Mutating a minibinder against a bacterial DUF1330 domain-containing protein

The target is a bacterial DUF1330 domain-containing protein: MTTPRPDNSHDAALKGYWIVFATINEPSRFGNYTSVAGPLIAAQGGRVLARGDVATVVEGAVPGRPYLIEFPSYAAAQACFNSADYQEAIALRDGVAQFQIVIVEGFVPPAASPR

The starting binder is: MSLEEKLEELEKIGLEVYKRLKKKYPNAEITAGIYPFPFDEDDEGIYFVIQANGKIIFSLEIKNLENKEYEKYLQ

A model of the two together, with the target as the first chain:
Amino acid sequence: MTTPRPDNSHDAALKGYWIVFATINEPSRFGNYTSVAGPLIAAQGGRVLARGDVATVVEGAVPGRPYLIEFPSYAAAQACFNSADYQEAIALRDGVAQFQIVIVEGFVPPAASPR
Amino acid sequence: MSLEEKLEELEKIGLEVYKRLKKKYPNAEITAGIYPFPFDEDDEGIYFVIQANGKIIFSLEIKNLENKEYEKYLQ
């Protein structure tokens, strides 16, 4: 089927997420990035839901410390990453940290959650 | 200072800077807000942020209240 679905899957307030794996090579310089990126991400509605300072790898290998950052929507998560200000902030972690980031859309489980 | 006292001081300073920037740039859409983003475990990560037309022109993190660099925005 090639017919576009106009909005039967987009009418809920689905969240967007950055799933981040970070390796911080220069901890003393990482603050240069976070002091700029933190307010940028927060002003775009980003919220830290989990930080990798308490994390256990229970199977396989992961590429770094995990972080979970929630945004009001998938579009908001993408817009934050693609914004000129955030793209400029990336340079502040060059040679300081290596990030792997995937942006995913959230899911509202059907009526399985009790009130 | 307690966290509550720091928040009050952050808001006081931020609102004063906001008044000055709004007066200085009367044709820009100036907005201000307080935003939590605790990126590091030992970091409160609370920011007073002022934007002009969607671009951040001032940011003060609560841990830097004693820094005094914000005073250049006050004169």

Nothing here is measured in a lab: every structure and every outcome is a computed prediction.

Step 1. Think of the binder mutations F39→Y, E41→W, Q51→I and S59→L as a downgrade to predicted binding. They alter a loop and two strands, but neither version docks convincingly, so contacts offer no explanation. The starting binder remains the working design.

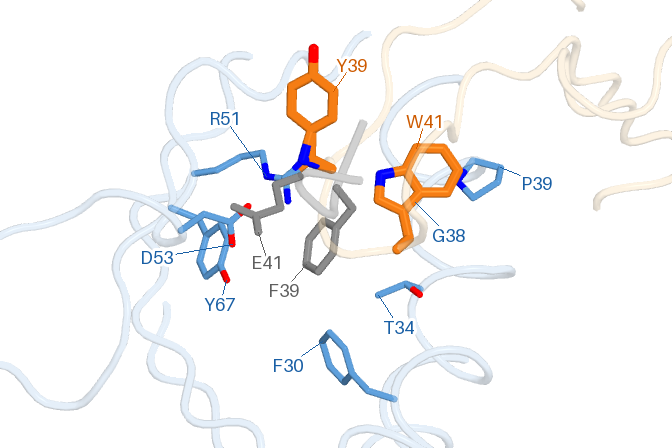
Binder F39→Y and E41→W near target F30, T34 and R51, with old side chains gray, new ones orange and target residues blue. Dashes in these pictures mark polar contacts in a single prediction; the discussion ignores those that don't recur across predictions.

Step 2. What D40→N with E41→Q does, basically, is reduce predicted binding. Two acidic loop residues become neutral amides, and the binder's placement stays uncertain.

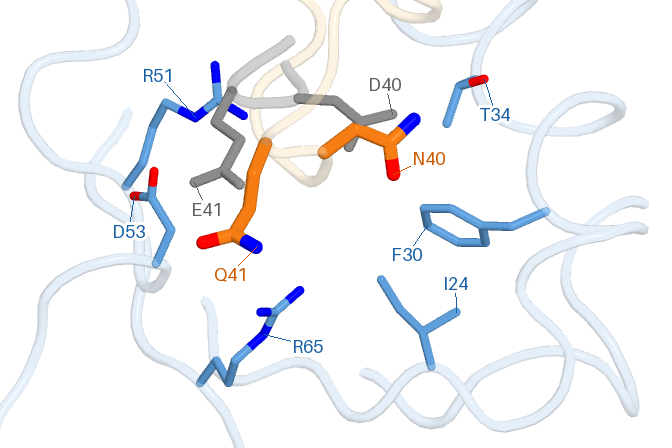
Binder D40→N and E41→Q near target R51, D53 and R65.

Step 3. What F37→M with I56→K produces is weaker modelled binding. The loop loses an aromatic ring and the third strand gains a charge, with no reliable pose to show which matters.

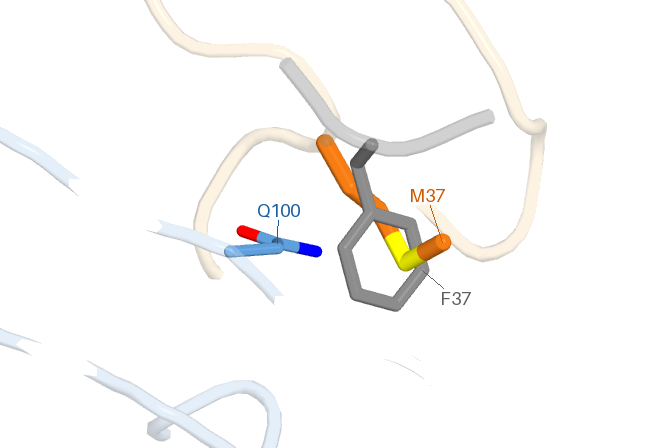
Binder F37→M near target Q100, with the old binder overlaid on the new pose.

Step 4. Think of F37→A, D40→L, Y47→E and S59→A as a setback for predicted binding. Two aromatic side chains disappear, and there are still no trustworthy contacts to interpret.

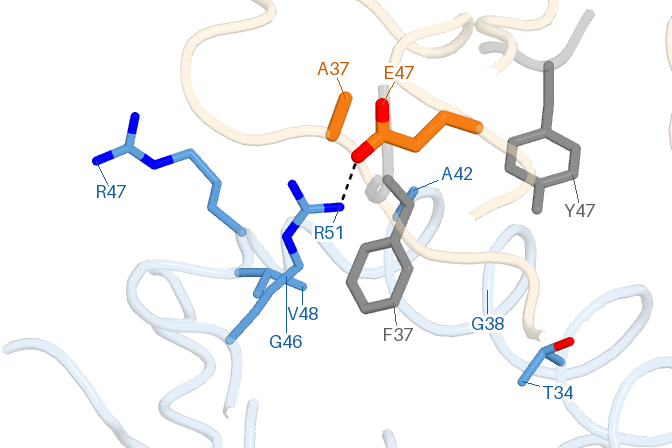
Binder F37→A and Y47→E near target T34, G38 and V48.

Step 5. What Y35→W, F37→M, P38→F and F39→V do together is lower the expected affinity. Reshuffling hydrophobic bulk around the loop leaves the docking unresolved.

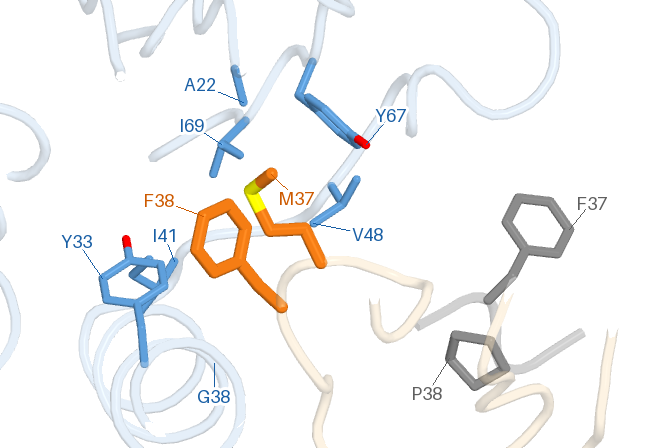
Binder F37→M and P38→F near target Y33, I41 and V48, with the old binder overlaid on the new pose.

Step 6. F37→L, F39→W, D40→E and V49→D produce weaker predicted binding. The loop changes come with a new acid on the second strand, and again no dependable pose emerges.

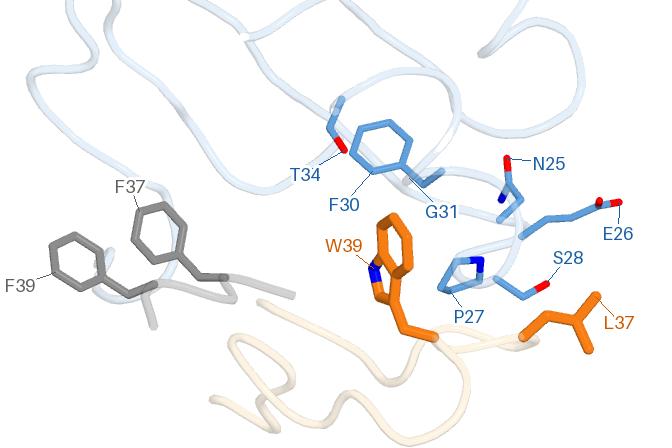
Binder F39→W and F37→L near target F30, G31 and T34, with the old binder overlaid on the new pose.

Step 7. Think of F39→W with E41→P as a large upgrade to predicted binding. A credible pose appears, with binder W39 against target F30 and T34, and binder P41 against target R51 and D53. Tryptophan offers a broad packing surface, while proline restricts the backbone and may hold the loop in shape. Neither earns sole credit, and step 6 shows that W39 does not guarantee a gain. This becomes the working design.

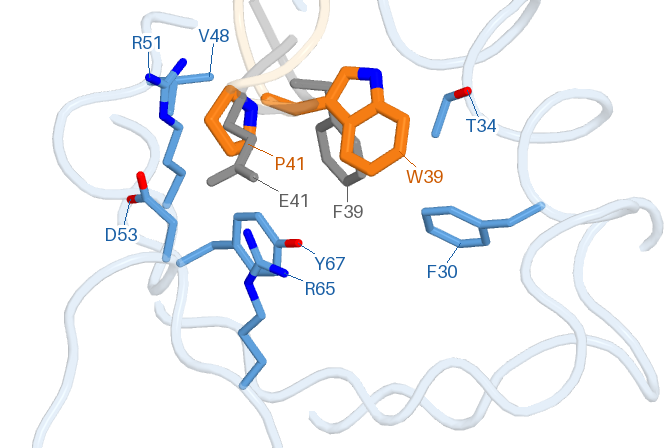
Binder F39→W and E41→P near target F30, T34, R51 and D53.

Step 8. What Q51→R with E69→S does is reduce modelled binding. Binder Q51 only grazes target A43, whereas arginine hydrogen-bonds to that residue's backbone. Binder position 69 has no lasting contact either way, so the contacts do not explain the loss.

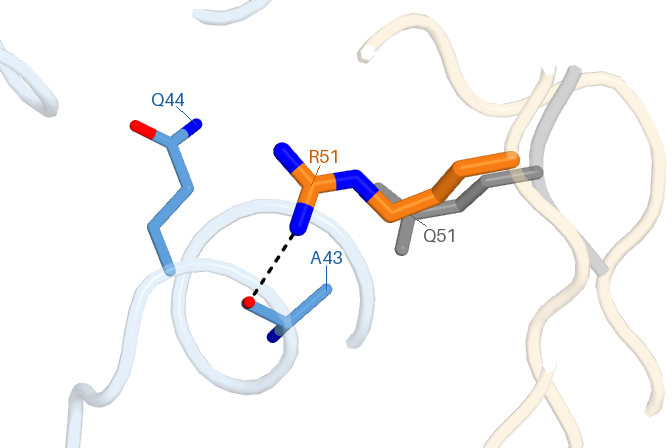
Binder Q51→R near target A43 and Q44.

Step 9. What P41→I with Q51→F produces is much weaker predicted binding. The proline resting on target R51 and D53 is gone, as is the glutamine near target A43, and the pose becomes uncertain. A looser loop is one possible cause, though the phenylalanine may contribute.

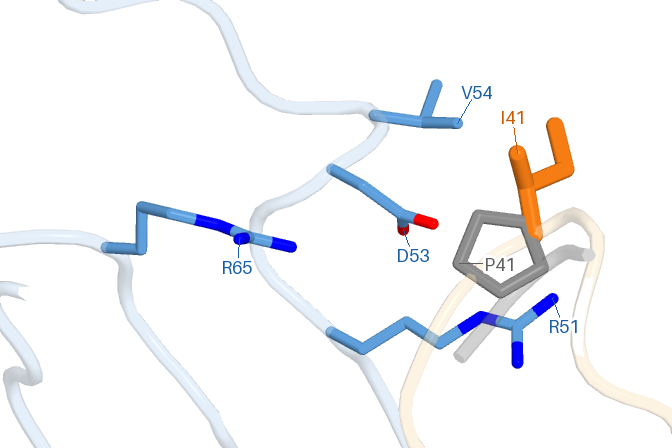
Binder P41→I near target R51, D53 and R65.

Step 10. Think of L3→E, W39→F, D40→E and P41→D as a severe downgrade to computed binding. Binder L3 has no stable contact and D40 only brushes target R51, but W39 and P41 both pack against the target. Replacing that pair plausibly explains why the binder no longer docks reliably.

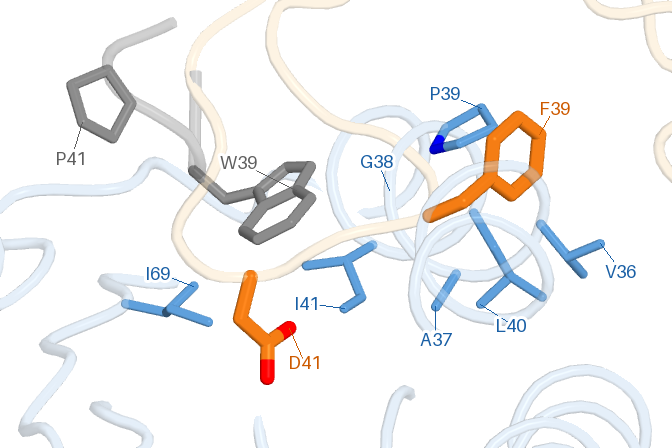
Binder W39→F and P41→D near target A37, G38 and I41, with the variant overlaid on the earlier pose.

Step 11. What P38→N with I56→Q does, basically, is cut predicted binding sharply. In the working design, binder P38 touches target V48 and hydrogen-bonds through its backbone to target R51, while binder I56 lies against target P39 and L40. Polar amides probably suit this nonpolar packing poorly, and no clear pose survives.

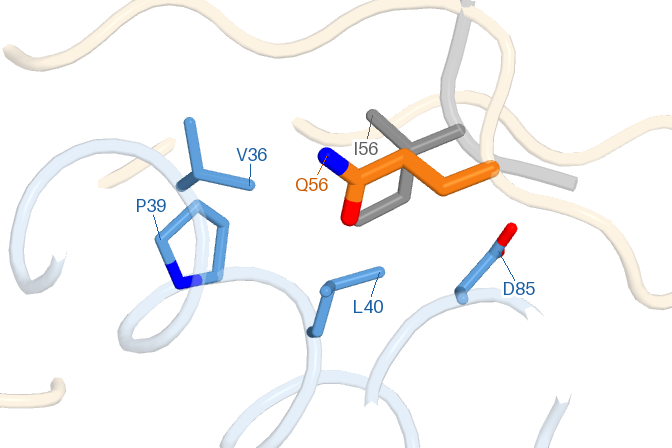
Binder I56→Q near target P39, L40 and D85.

Step 12. E9→K with S59→H produces far weaker modelled binding. Binder position 59 meets target P39 before and after, and position 9 makes no persistent contact. Histidine may be too bulky here, but the contacts alone do not account for the drop.

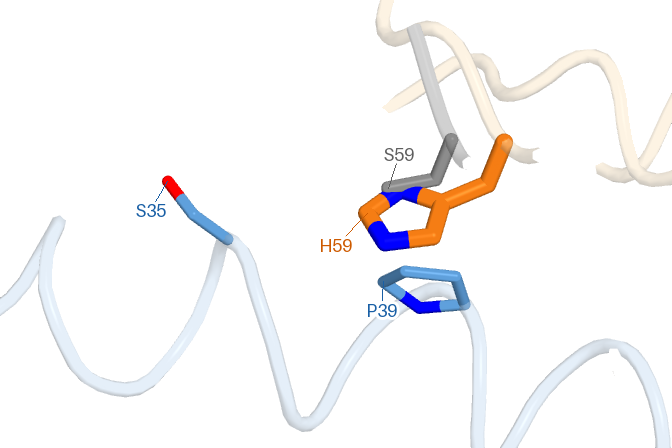
Binder S59→H near target S35 and P39.

Step 13. Think of F37→V with Y47→Q as a major loss for predicted binding. Binder F37 nestles among target G38, I41, A42, G46, V48 and I69, and binder Y47 covers target P39. The smaller replacements probably cannot cover this nonpolar surface as the rings do, and the placement becomes unreliable.

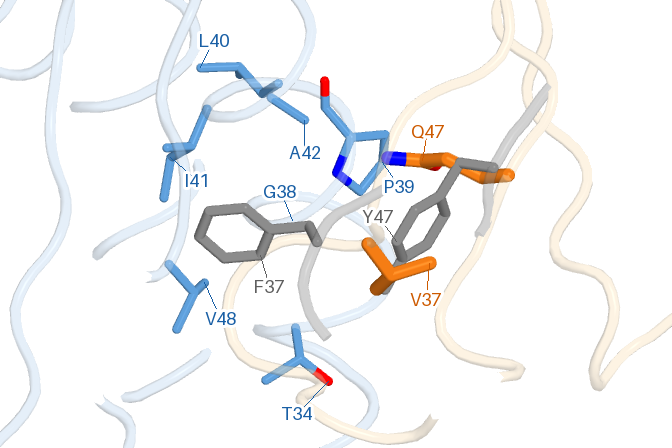
Binder F37→V and Y47→Q near target P39, I41 and V48, with the variant overlaid on the earlier pose.

Step 14. What F37→M, W39→Y, P41→I and Y47→L do is greatly reduce expected binding. All four original residues pack against the target, and without them no convincing pose remains. The replacements are still largely hydrophobic, which suggests that shape matters as well as greasiness.

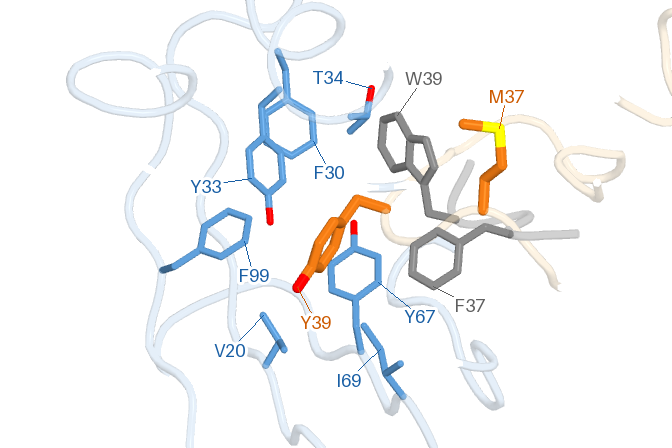
Binder W39→Y and F37→M near target F30, Y33 and Y67.

Step 15. What A32→S with S59→T produces is much weaker computed binding. Binder A32 has no regular target partner, while S59 sits against target P39. Both changes are chemically modest, yet the docking turns uncertain, and the contacts do not reveal why.

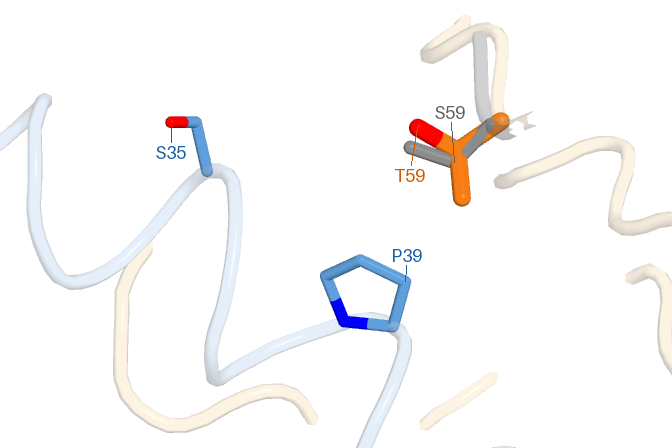
Binder S59→T near target S35 and P39, with the variant overlaid on the earlier pose.

Step 16. Think of Q51→T with S59→H as a large downgrade to predicted binding. A light touch on target A43 and packing against target P39 give way to an unresolved pose. As in step 12, histidine accompanies a steep loss, though neither step isolates it.

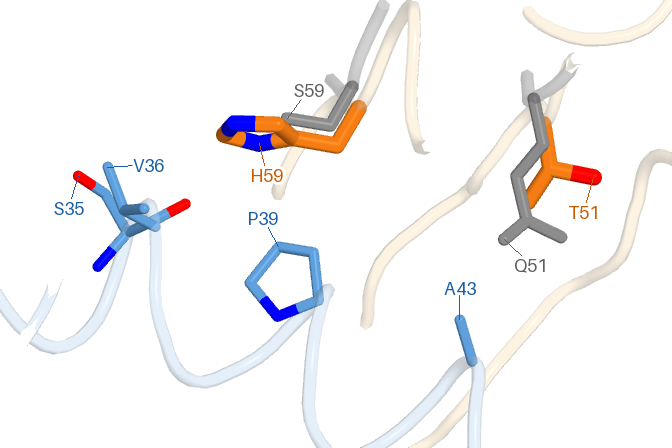
Binder S59→H and Q51→T near target S35, P39 and A43.

Step 17. What F37→D with I56→Y does is weaken modelled binding drastically. Aspartate brings a charge to the nonpolar patch around target I41, V48 and I69, where burial would likely be costly. Tyrosine may also fit poorly beside target P39 and L40, but there is no dependable pose to check.

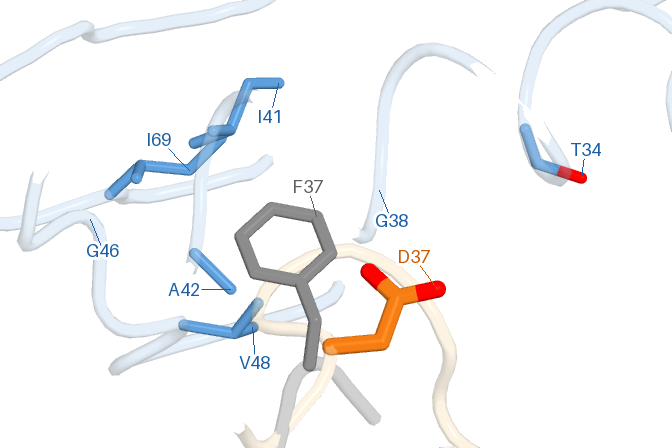
Binder F37→D near target I41, V48 and I69, with the variant overlaid on the earlier pose.

Step 18. What E16→R with P36→E produces is tighter predicted binding. Binder position 16 has no lasting contact in either form. Binder E36 grazes target A42, as the proline does, and also G46, while binder V49 loses its packing against target P39. These small shifts do not explain the gain. Both mutations join the working design.

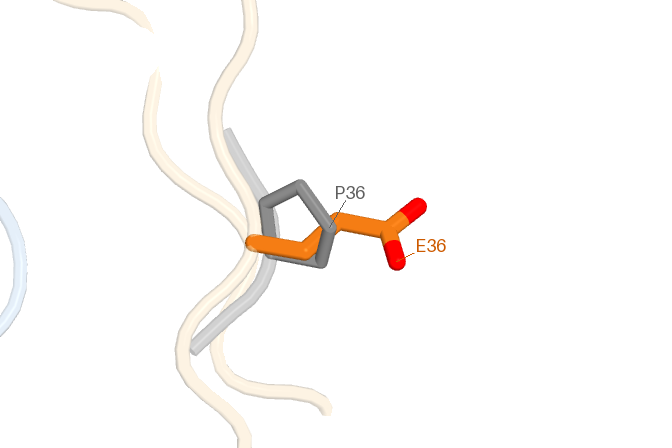
Binder P36→E, with no target residue near enough to draw.

Step 19. Think of K12→R, Q51→R, S59→T and E61→D as an upgrade to predicted binding. Binder R51 turns a glancing contact into a hydrogen bond with the backbone of target A43. Binder T59, with its extra methyl group, packs against target P39, which serine by now only brushes. Binder D61 touches and hydrogen-bonds to target S35, where the longer glutamate has no steady partner, and binder position 12 stays unengaged. Elsewhere, binder F37 gains target R47, binder W39 trades target F30 for Y33 and A37, and binder I56 loses target P39. All four mutations are kept, but Q51→R and S59→T also appear in the losses of steps 8 and 15, so their value may depend on the surrounding sequence.

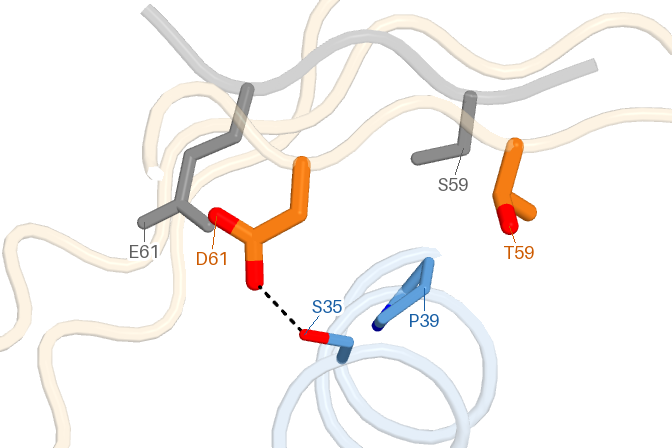
Binder S59→T and E61→D near target S35 and P39.

The best design overall is the one from step 19, predicted to bind far better than the start: MSLEEKLEELERIGLRVYKRLKKKYPNAEITAGIYEFPWDPDDEGIYFVIRANGKIIFTLDIKNLENKEYEKYLQ

It carries K12→R, E16→R, P36→E, F39→W, E41→P, Q51→R, S59→T and E61→D.

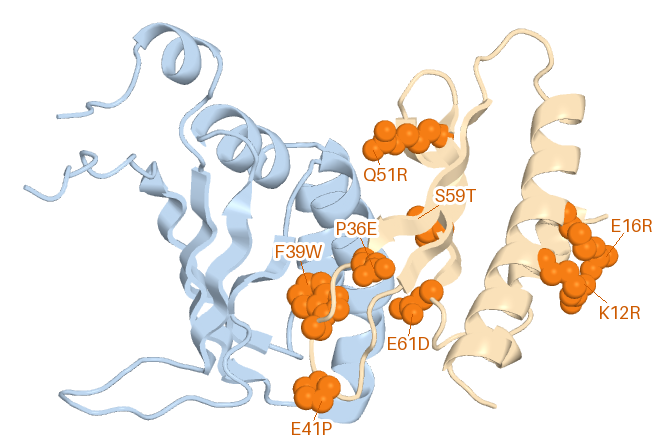
The final complex, with the target pale blue, the binder pale orange and side chains that differ from the start as orange spheres.

The predictions favor a binder loop with two large aromatics: F37 on the nonpolar patch around target I41, V48 and I69, and W39 along the target helix at Y33, T34 and A37. The backbone of binder W39 also hydrogen-bonds to target R65 and Y67. Binder prolines 38 and 41 meet target R51 and may steady this loop, while binder D40 forms a salt bridge with target R65.

On the binder's strands, the favored design packs Y35 against target A42 and A43, Y47 and a compact T59 against target P39, and a nonpolar I56 against target L40. Polar side chains complete the modelled interface. Binder D43, D61, K63 and N64 hydrogen-bond to target T34 or S35, binder R51 reaches the backbone of target A43, and binder K55 pairs with target D85.

The predictions argue against shrinking or charging the binder's aromatics at 37, 39 and 47, replacing its prolines at 38 and 41, making 56 polar, or placing histidine at 59. Because every step combines mutations, these are inferences from patterns rather than isolated effects of single residues.